The target is bacterial L-ectoine synthase.

Target sequence: MIVRTVDDLKGTKRDMRTRNWSSLRFLHREDGMGFTLTDTVLEAGMDQVIWYKNHLEACYCLEGEGTIEELSSGAVYELKPGTLYALNNHDRHRLRVRMRTHLICVFNPALVGGEVHDAEGSYPSA

Starting minibinder sequence: MEFDKEELAIARNLKRMAEAAGDAEKVIKAILNGDFEAVQKLVKKVGLTKKERDDIKLQVFMTRDNGMSIEELAEFVENLQ

Co-folded model of the target and the binder:
């Protein structure tokens, strides 16, 4: 059984962040669940194109306001609390948020992760 | 892993940062470790916009998430025209 809190992840290899967004990776491939679950925050004004070619992703919005655009069709959907989007075709998409937006995201298959930040890249794929 | 035209343009900007730093792996590690000041110094030195910086950072993370190692990405960037 695995139990982790947000505070357990901060400042570790599971804490991926920039000024525009953060992704706290609660589960990696090494954890044996077959998927990754993240606590993801998009900061106000984030506007980026995203494309995970090797993973399906679904995200559920807890807070915030913005849009998701399916780039293959040009379709645009509201992103608001209670919205789920699922990128079941490895969909290239554009996220734009007007305010801080909080998502819970699931990746299938799991993300590898596993790099120790300072020590090296001794185990980038383990 | 195959990159499209937009991804290659982002990779060329990462290459410009790598050339300015003299070490592609060092730049990629700085991005992944959240070393904002080190990254920002290179962004300014190369003359990248905020959008270009943000696209580079996201692409590095997504490339790692898709299974490319730091060493593989560094080699790809170094060999990019």
């Amino acid at each position: 059984m695995i139990v982790r809190t947000v505070d357990d992840l901060k400042g570790t290899k599971r804490d991926m962040r920039t000024r525009n967004w953060s992704s706290l990776r609660f589960l990696h491939r090494e954890d044996g669940m077959g998927f990754t679950l993240t606590d993801t925050v998009l900061e106000a004004g984030m506007d980026q194109v995203i494309w995970y070619k090797n993973h399906l992703e679904a995200c559920y919005c807890l807070e915030g306001e913005g849009t998701i655009e399916e780039l293959s069709s040009g379709a645009v959907y509201e992103l608001k609390p209670g919205t789920l989007y699922a990128l079941n075709n490895h969909d290239r998409h554009r996220l734009r948020v007007r305010m801080r937006t909080h998502l819970i995201c699931v990746f299938n298959p799991a993300l590898v992760g596993g790099e120790v930040h300072d020590a090296e890249g001794s185990y980038p794929s383990a | 892993m195959e990159f499209d035209k937009e991804e290659l343009a982002i990779a060329r900007n990462l290459k410009r940062m790598a050339e300015a730093a003299g070490d592609a792996e060092k730049v990629i590690k700085a991005i992944l470790n959240g070393d904002f000041e080190a990254v920002q110094k290179l962004v300014k030195k190369v003359g990248l916009t905020k959008k270009e910086r943000d696209d580079i950072k996201l692409q590095v993370f997504m490339t790692r998430d898709n299974g490319m190692s730091i060493e593989e990405l560094a080699e790809f960037v170094e060999n990019l025209q």

Every structure and every verdict on binding here is computed, not measured.

The first mutant, E7K, reverses a charge in helix 1 of the binder, where Glu7 forms a salt bridge with the target's Lys53. Predicted affinity falls, and the starting design remains the baseline, the best design so far against which each mutant is compared. The mutant cannot be placed reliably on the target, so its contacts are unknown. A likely cause is that attraction to Lys53 gives way to repulsion.

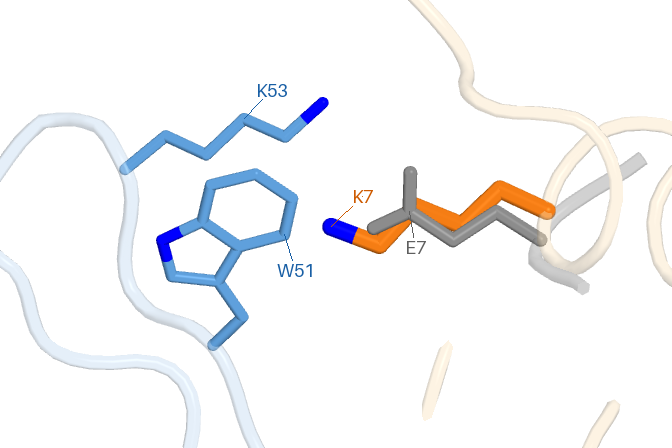
E7K beside target Trp51 and Lys53, with the old side chain in gray, the new one in orange and target residues in blue. Each close-up shows one of several predicted models, with close polar atoms joined by dashes; the text goes by what most predictions agree on, which may be fewer bonds.

D65V replaces an aspartate in helix 4 that forms a salt bridge with target Arg25, hydrogen-bonds to Tyr52 and rests against both Tyr52 and Leu111. The modelled interaction gets weaker, so Asp65 stays. No trustworthy arrangement of the complex emerges, but valine's side chain can make neither a salt bridge nor a hydrogen bond, which probably accounts for the loss.

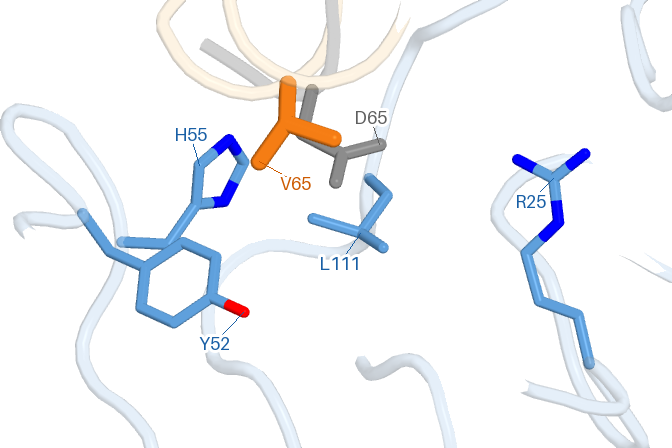
D65V among target Arg25, Tyr52, His55 and Leu111.

Also in helix 4, Leu58 lies against the target's Trp21 and Gln48, and L58M exchanges it for methionine. The modelled interface improves, and this mutant becomes the baseline. Met58 keeps both neighbours and also reaches target Ile50. Nearby, the binder's Asp55 gains a hydrogen bond to Gln48, while its Asp54 loses a backbone hydrogen bond with that residue. Methionine is longer and more flexible than branched leucine, which may let it cover more of this largely nonpolar patch.

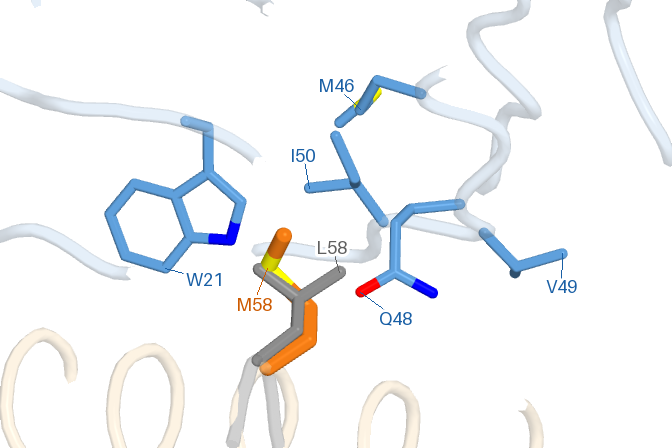
L58M with target Trp21, Gln48 and Ile50.

N66E puts glutamate in place of a helix 4 asparagine that only grazes the target stretch of Tyr52, Lys53, Asn54 and His55. Predicted affinity rises sharply, and the mutation joins the baseline. Glu66 settles against all four residues, hydrogen-bonding to His55 and to the backbone of Lys53 and Asn54. A carboxylate is well suited to accepting hydrogen bonds from a loop's backbone NH groups, so these contacts may contribute. One comparison, however, cannot separate the effect of adding a side chain from that of removing its predecessor.

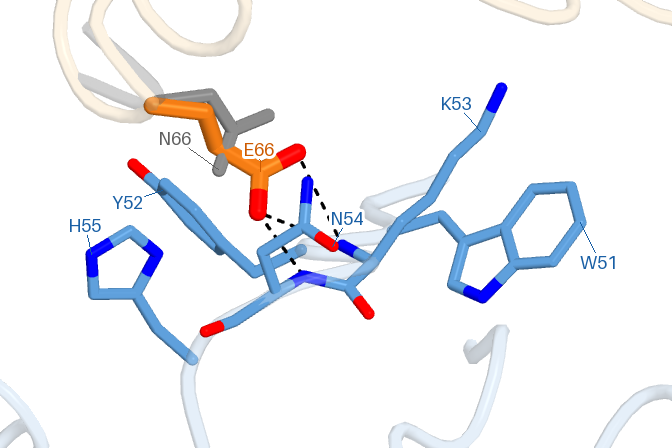
N66E alongside the target stretch from Trp51 to His55.

E66D keeps that charge but shortens by one carbon the side chain that lies along target Tyr52 to His55. The modelled interface deteriorates, and Glu66 is retained. Asp66 still bonds to the backbone of Lys53 and Asn54 and adds another backbone hydrogen bond with Asn54, but it loses the bond to His55 and fits closely against only Tyr52 and Asn54. Shorter reach may be a disadvantage in this particular model.

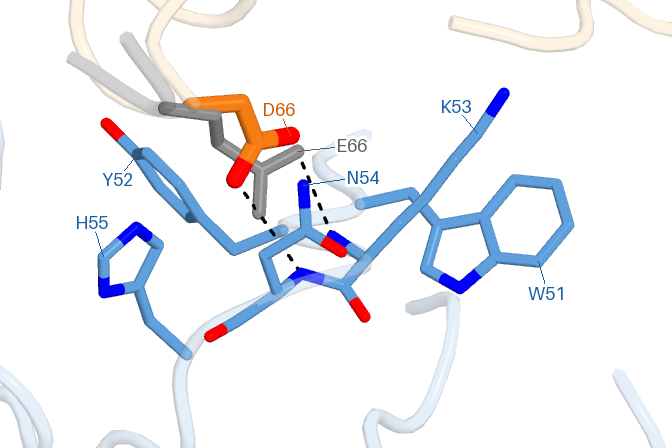
E66D with target Tyr52, Lys53, Asn54 and His55.

With D65N, the aspartate that pairs with target Arg25 and contacts Tyr52, Leu111 and the Val112 backbone becomes a neutral amide. Predicted affinity drops, and the baseline keeps Asp65. Asn65 preserves most of these contacts, but the salt bridge to Arg25 becomes an ordinary hydrogen bond, and the binder's Lys57 loses touch with target Thr18. Because the two side chains are nearly the same shape, the comparison suggests that the charge itself matters.

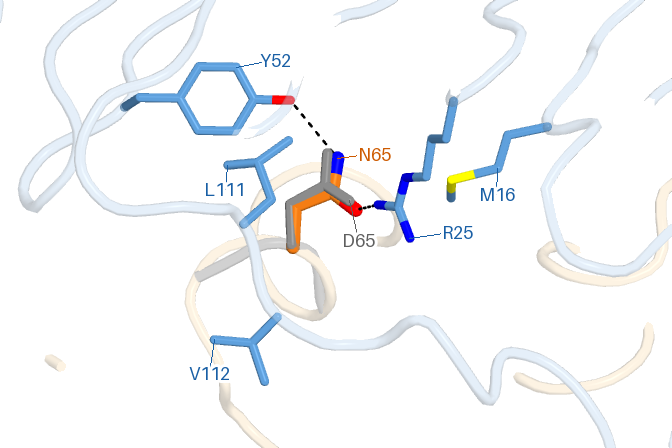
D65N near target Arg25, Tyr52, Leu111 and Val112.

G34P changes a glycine in a binder loop that makes only glancing contact with target Arg17. The modelled interaction gets stronger, and Pro34 is carried forward. Its contact with Arg17 is just as faint, so the contacts do not explain the gain. Proline restricts the backbone far more than glycine does, and it may hold the loop in a useful conformation.

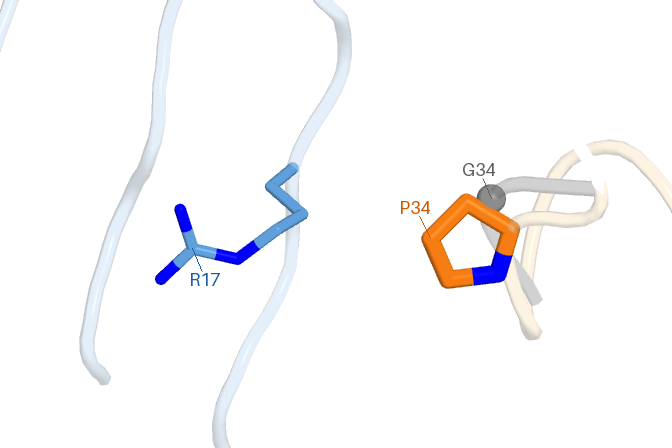
G34P next to target Arg17.

M58L restores the starting leucine where methionine now touches target Trp21, Gln48 and Ile50. Predicted affinity falls, so Met58 stays. The Ile50 contact disappears, and Gln48 trades its hydrogen bond with binder Asp55 for the earlier backbone bond with binder Asp54. This mirrors L58M and supports the idea that methionine's reach, or the accompanying shift in hydrogen bonds, is useful.

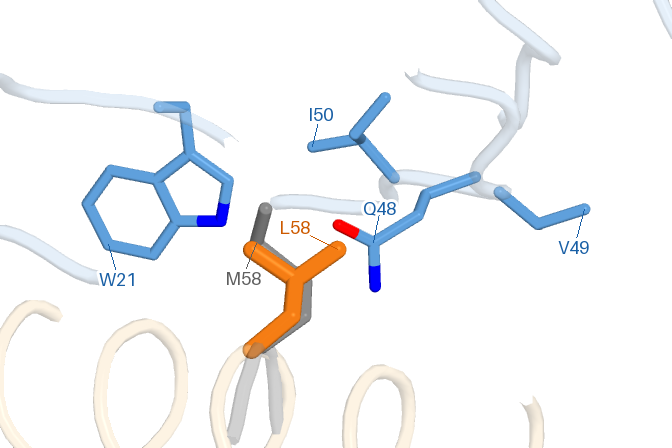
M58L with target Trp21, Gln48, Val49 and Ile50.

E66D is now made in the baseline containing Pro34, where Glu66 rests against target Tyr52 and His55 and hydrogen-bonds to His55 and the backbone of Lys53 and Asn54. Predicted affinity is essentially unchanged, and the baseline stays as it is. Here Asp66 sits against Asn54 and hydrogen-bonds to both Asn54 and His55. The shorter side chain seems able to find an alternative arrangement, a reminder that one mutation can fare differently in closely related designs.

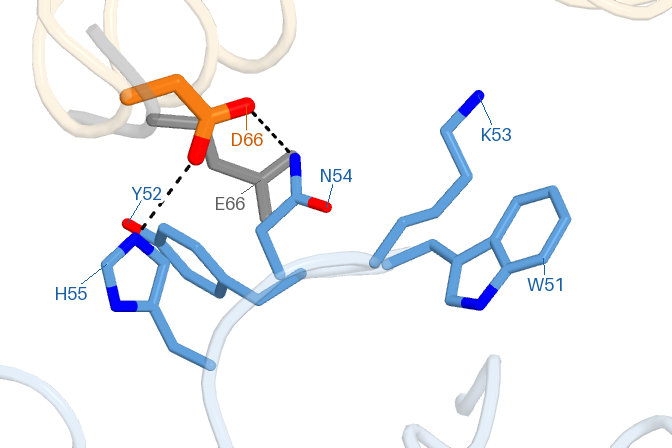
E66D and target residues Trp51 through His55.

M58N introduces a short, polar side chain where methionine spans target Trp21, Gln48 and Ile50. The modelled interaction weakens, and the mutation is set aside. Asn58 stays against Gln48 and hydrogen-bonds to the backbone of target Val49, but it loses Trp21 and Ile50. Elsewhere, binder Pro34 comes up against target Arg17, and binder Glu66 gains a hydrogen bond to target Asn54. These additions apparently cannot make up for the lost nonpolar contact.

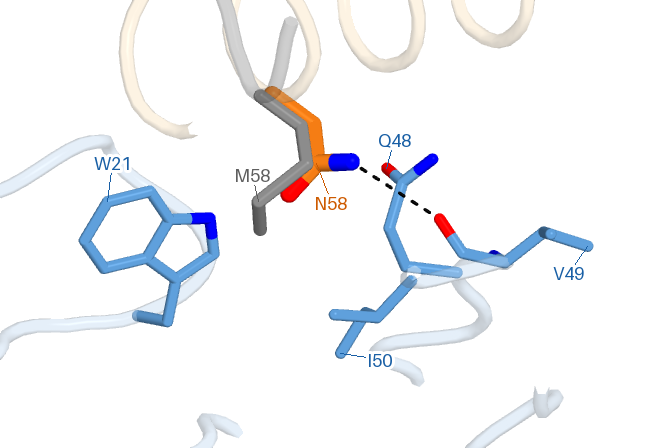
M58N among target Trp21, Gln48, Val49 and Ile50.

In the current baseline, Glu7 leans on target Trp51 as well as pairing with Lys53, and E7Q removes its charge while preserving its length. The result is a fall in predicted affinity, leaving Glu7 in place. Gln7 manages a hydrogen bond to Lys53, but both the salt bridge and the Trp51 contact are gone. Together with E7K, this points to a preference for negative charge opposite Lys53.

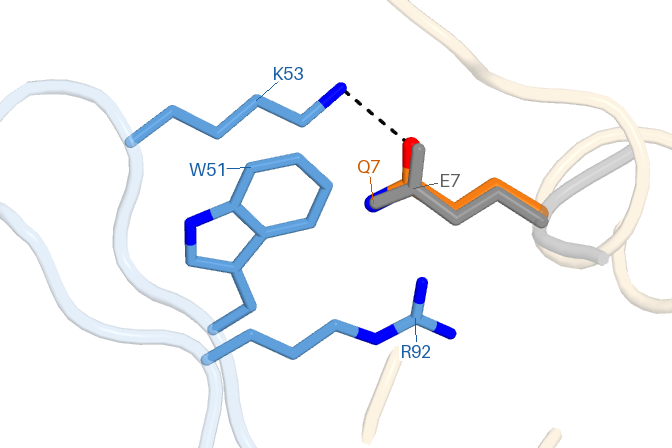
E7Q with target Trp51, Lys53 and Arg92.

R53A trims the binder's Arg53, a helix 4 residue that just brushes target Asn20, to a methyl side chain. Predicted affinity rises, and Ala53 enters the baseline. The alanine makes no lasting contact with the target, although binder Pro34 now nestles against target Arg17. In the starting design Arg53 lies close to target Arg19, so relief of repulsion between positive charges is a plausible, if uncertain, explanation.

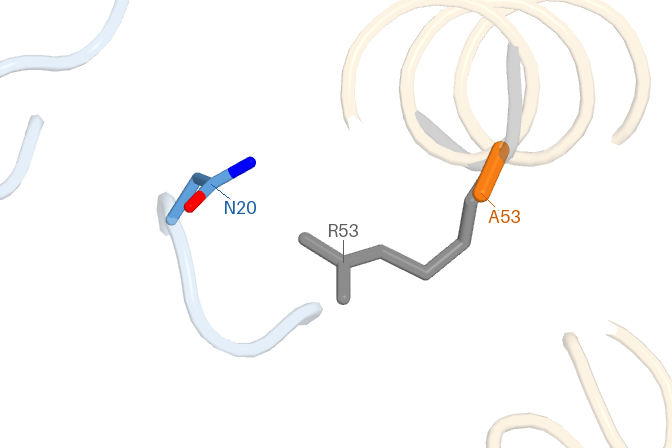
R53A beside target Asn20.

E66N returns the starting asparagine to the position where glutamate lies along target Tyr52 to His55 and bonds to the loop backbone. The modelled interface deteriorates, and Glu66 is kept. Of those interactions, Asn66 retains only a hydrogen bond to His55. The direction agrees with N66E and suggests that asparagine is a poor match for this site.

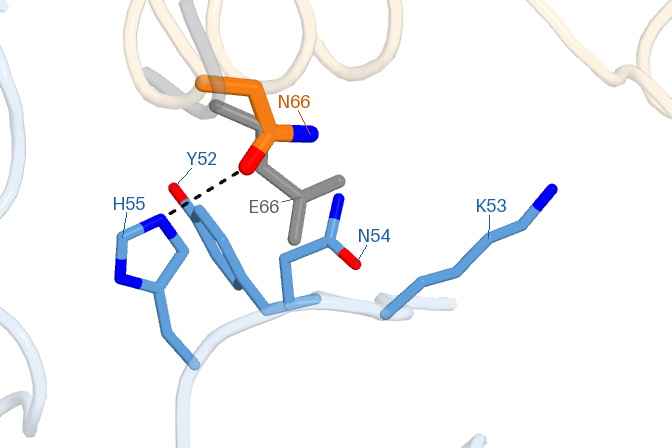
E66N facing target Tyr52, Lys53, Asn54 and His55.

E66S swaps the same glutamate, with its hydrogen bonds to target Lys53, Asn54 and His55, for a small serine. The modelled interaction holds about steady, and the baseline does not change. Yet Ser66 only skims target His55 and Val112. The contacts do not explain why serine is tolerated when asparagine is not, and they warn against crediting the whole gain from N66E to glutamate's hydrogen bonds.

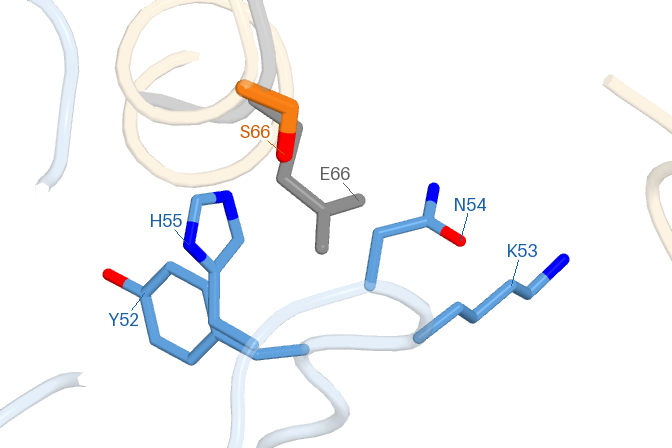
E66S with target residues Tyr52 through His55.

Phe61 in helix 4 covers the target's Met16, Thr18 and Trp21, and F61H gives it a smaller, more polar ring. Predicted affinity stays about level, so Phe61 remains. His61 keeps Met16 and Trp21 but loses Thr18. A flat ring against those two nonpolar side chains may supply most of what this position needs.

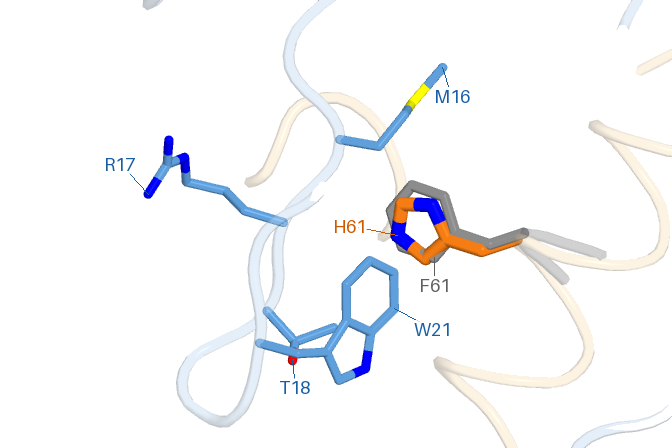
F61H against target Met16, Thr18 and Trp21.

D65I places a branched hydrocarbon where aspartate bonds to target Arg25 and Tyr52 and touches Leu111 and the Val112 backbone. The modelled interaction gets much weaker, and Asp65 is retained. Ile65 contacts target Met16, Tyr52 and Leu111 and keeps the backbone bond with Val112, but the salt bridge and the hydrogen bond to Tyr52 vanish. Binder Met62 also loses target Trp51, and binder Glu66 loses its hydrogen bond to target His55. As with valine, the likely problem is that a nonpolar side chain deprives Arg25 and Tyr52 of their polar partner.

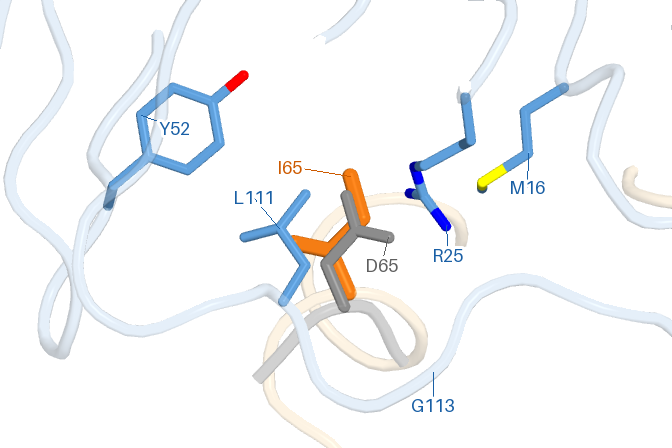
D65I among target Met16, Arg25, Tyr52 and Leu111.

E71W installs a large aromatic side chain in helix 5, where Glu71 has no persistent contact with the target. There is no appreciable change in predicted affinity, and the mutation is not adopted. Trp71 does not engage the target either, although binder Glu66 gains a hydrogen bond to the backbone of target His55. Extra bulk presumably offers little where it has no surface to rest on.

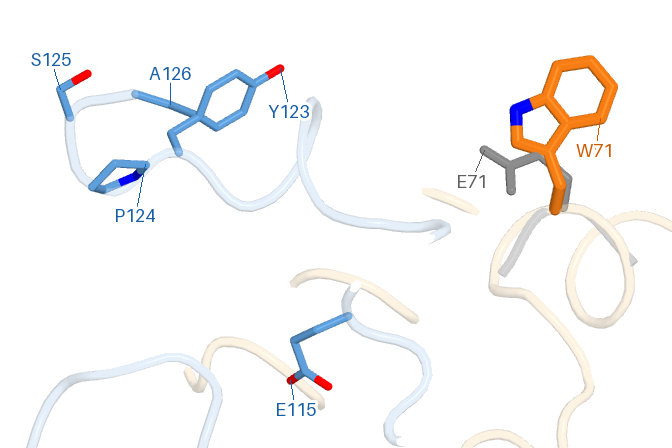
E71W with target Glu115 and Tyr123 through Ala126.

R64I replaces a helix 4 arginine that lightly touches the target loop of Val112, Gly113, Gly114 and Glu115. The modelled interface is about as good as before, and the baseline keeps Arg64. Ile64 makes similarly slight contact with Val112 and the two glycines and none with Glu115. The arginine forms no salt bridge with Glu115, which may be why its charge is dispensable.

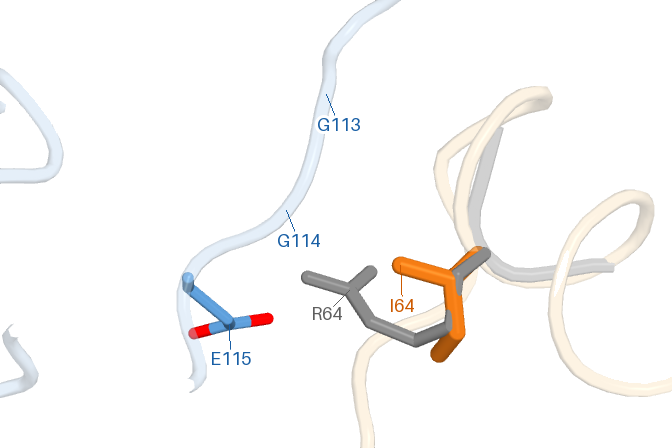
R64I near target Gly113, Gly114 and Glu115.

The best design of the series combines G34P, R53A, L58M and N66E. Its predicted affinity is far above that of the start, and its interface is modelled with confidence.

Final sequence: MEFDKEELAIARNLKRMAEAAGDAEKVIKAILNPDFEAVQKLVKKVGLTKKEADDIKMQVFMTRDEGMSIEELAEFVENLQ

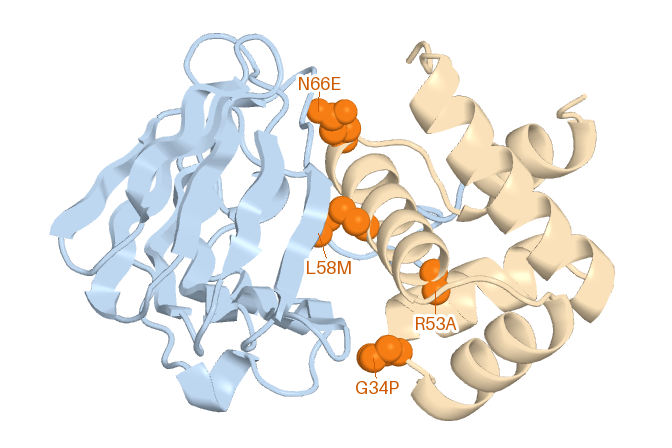
The whole final complex, with the target in pale blue, the binder in pale orange and the side chains that differ from the start as orange spheres.

The predictions favor a binder whose helix 4 carries most of the interface. The clearest preference is for aspartate at binder position 65, facing target Arg25 and Tyr52, where both the neutral amide and the nonpolar replacements lower predicted affinity. Glutamate is likewise favored at position 7 in helix 1, opposite target Lys53. Position 58 does best with methionine, long and nonpolar enough to span target Trp21 and Ile50, while position 61 accepts either phenylalanine or histidine against target Met16 and Trp21. At position 66, beside target Tyr52 to His55, glutamate is clearly preferred to asparagine, although serine does about as well and aspartate gives mixed results.

At the edge of the interface, the models favor proline at binder position 34 and alanine over arginine at position 53, and they show no benefit from the hydrophobic residues tried at 64 and 71. The changes to avoid are neutralizing either key acid, placing a positive charge opposite target Lys53, shortening the side chain at binder position 58 and, above all, putting a hydrophobic residue such as isoleucine where target Arg25 meets the binder's carboxylate.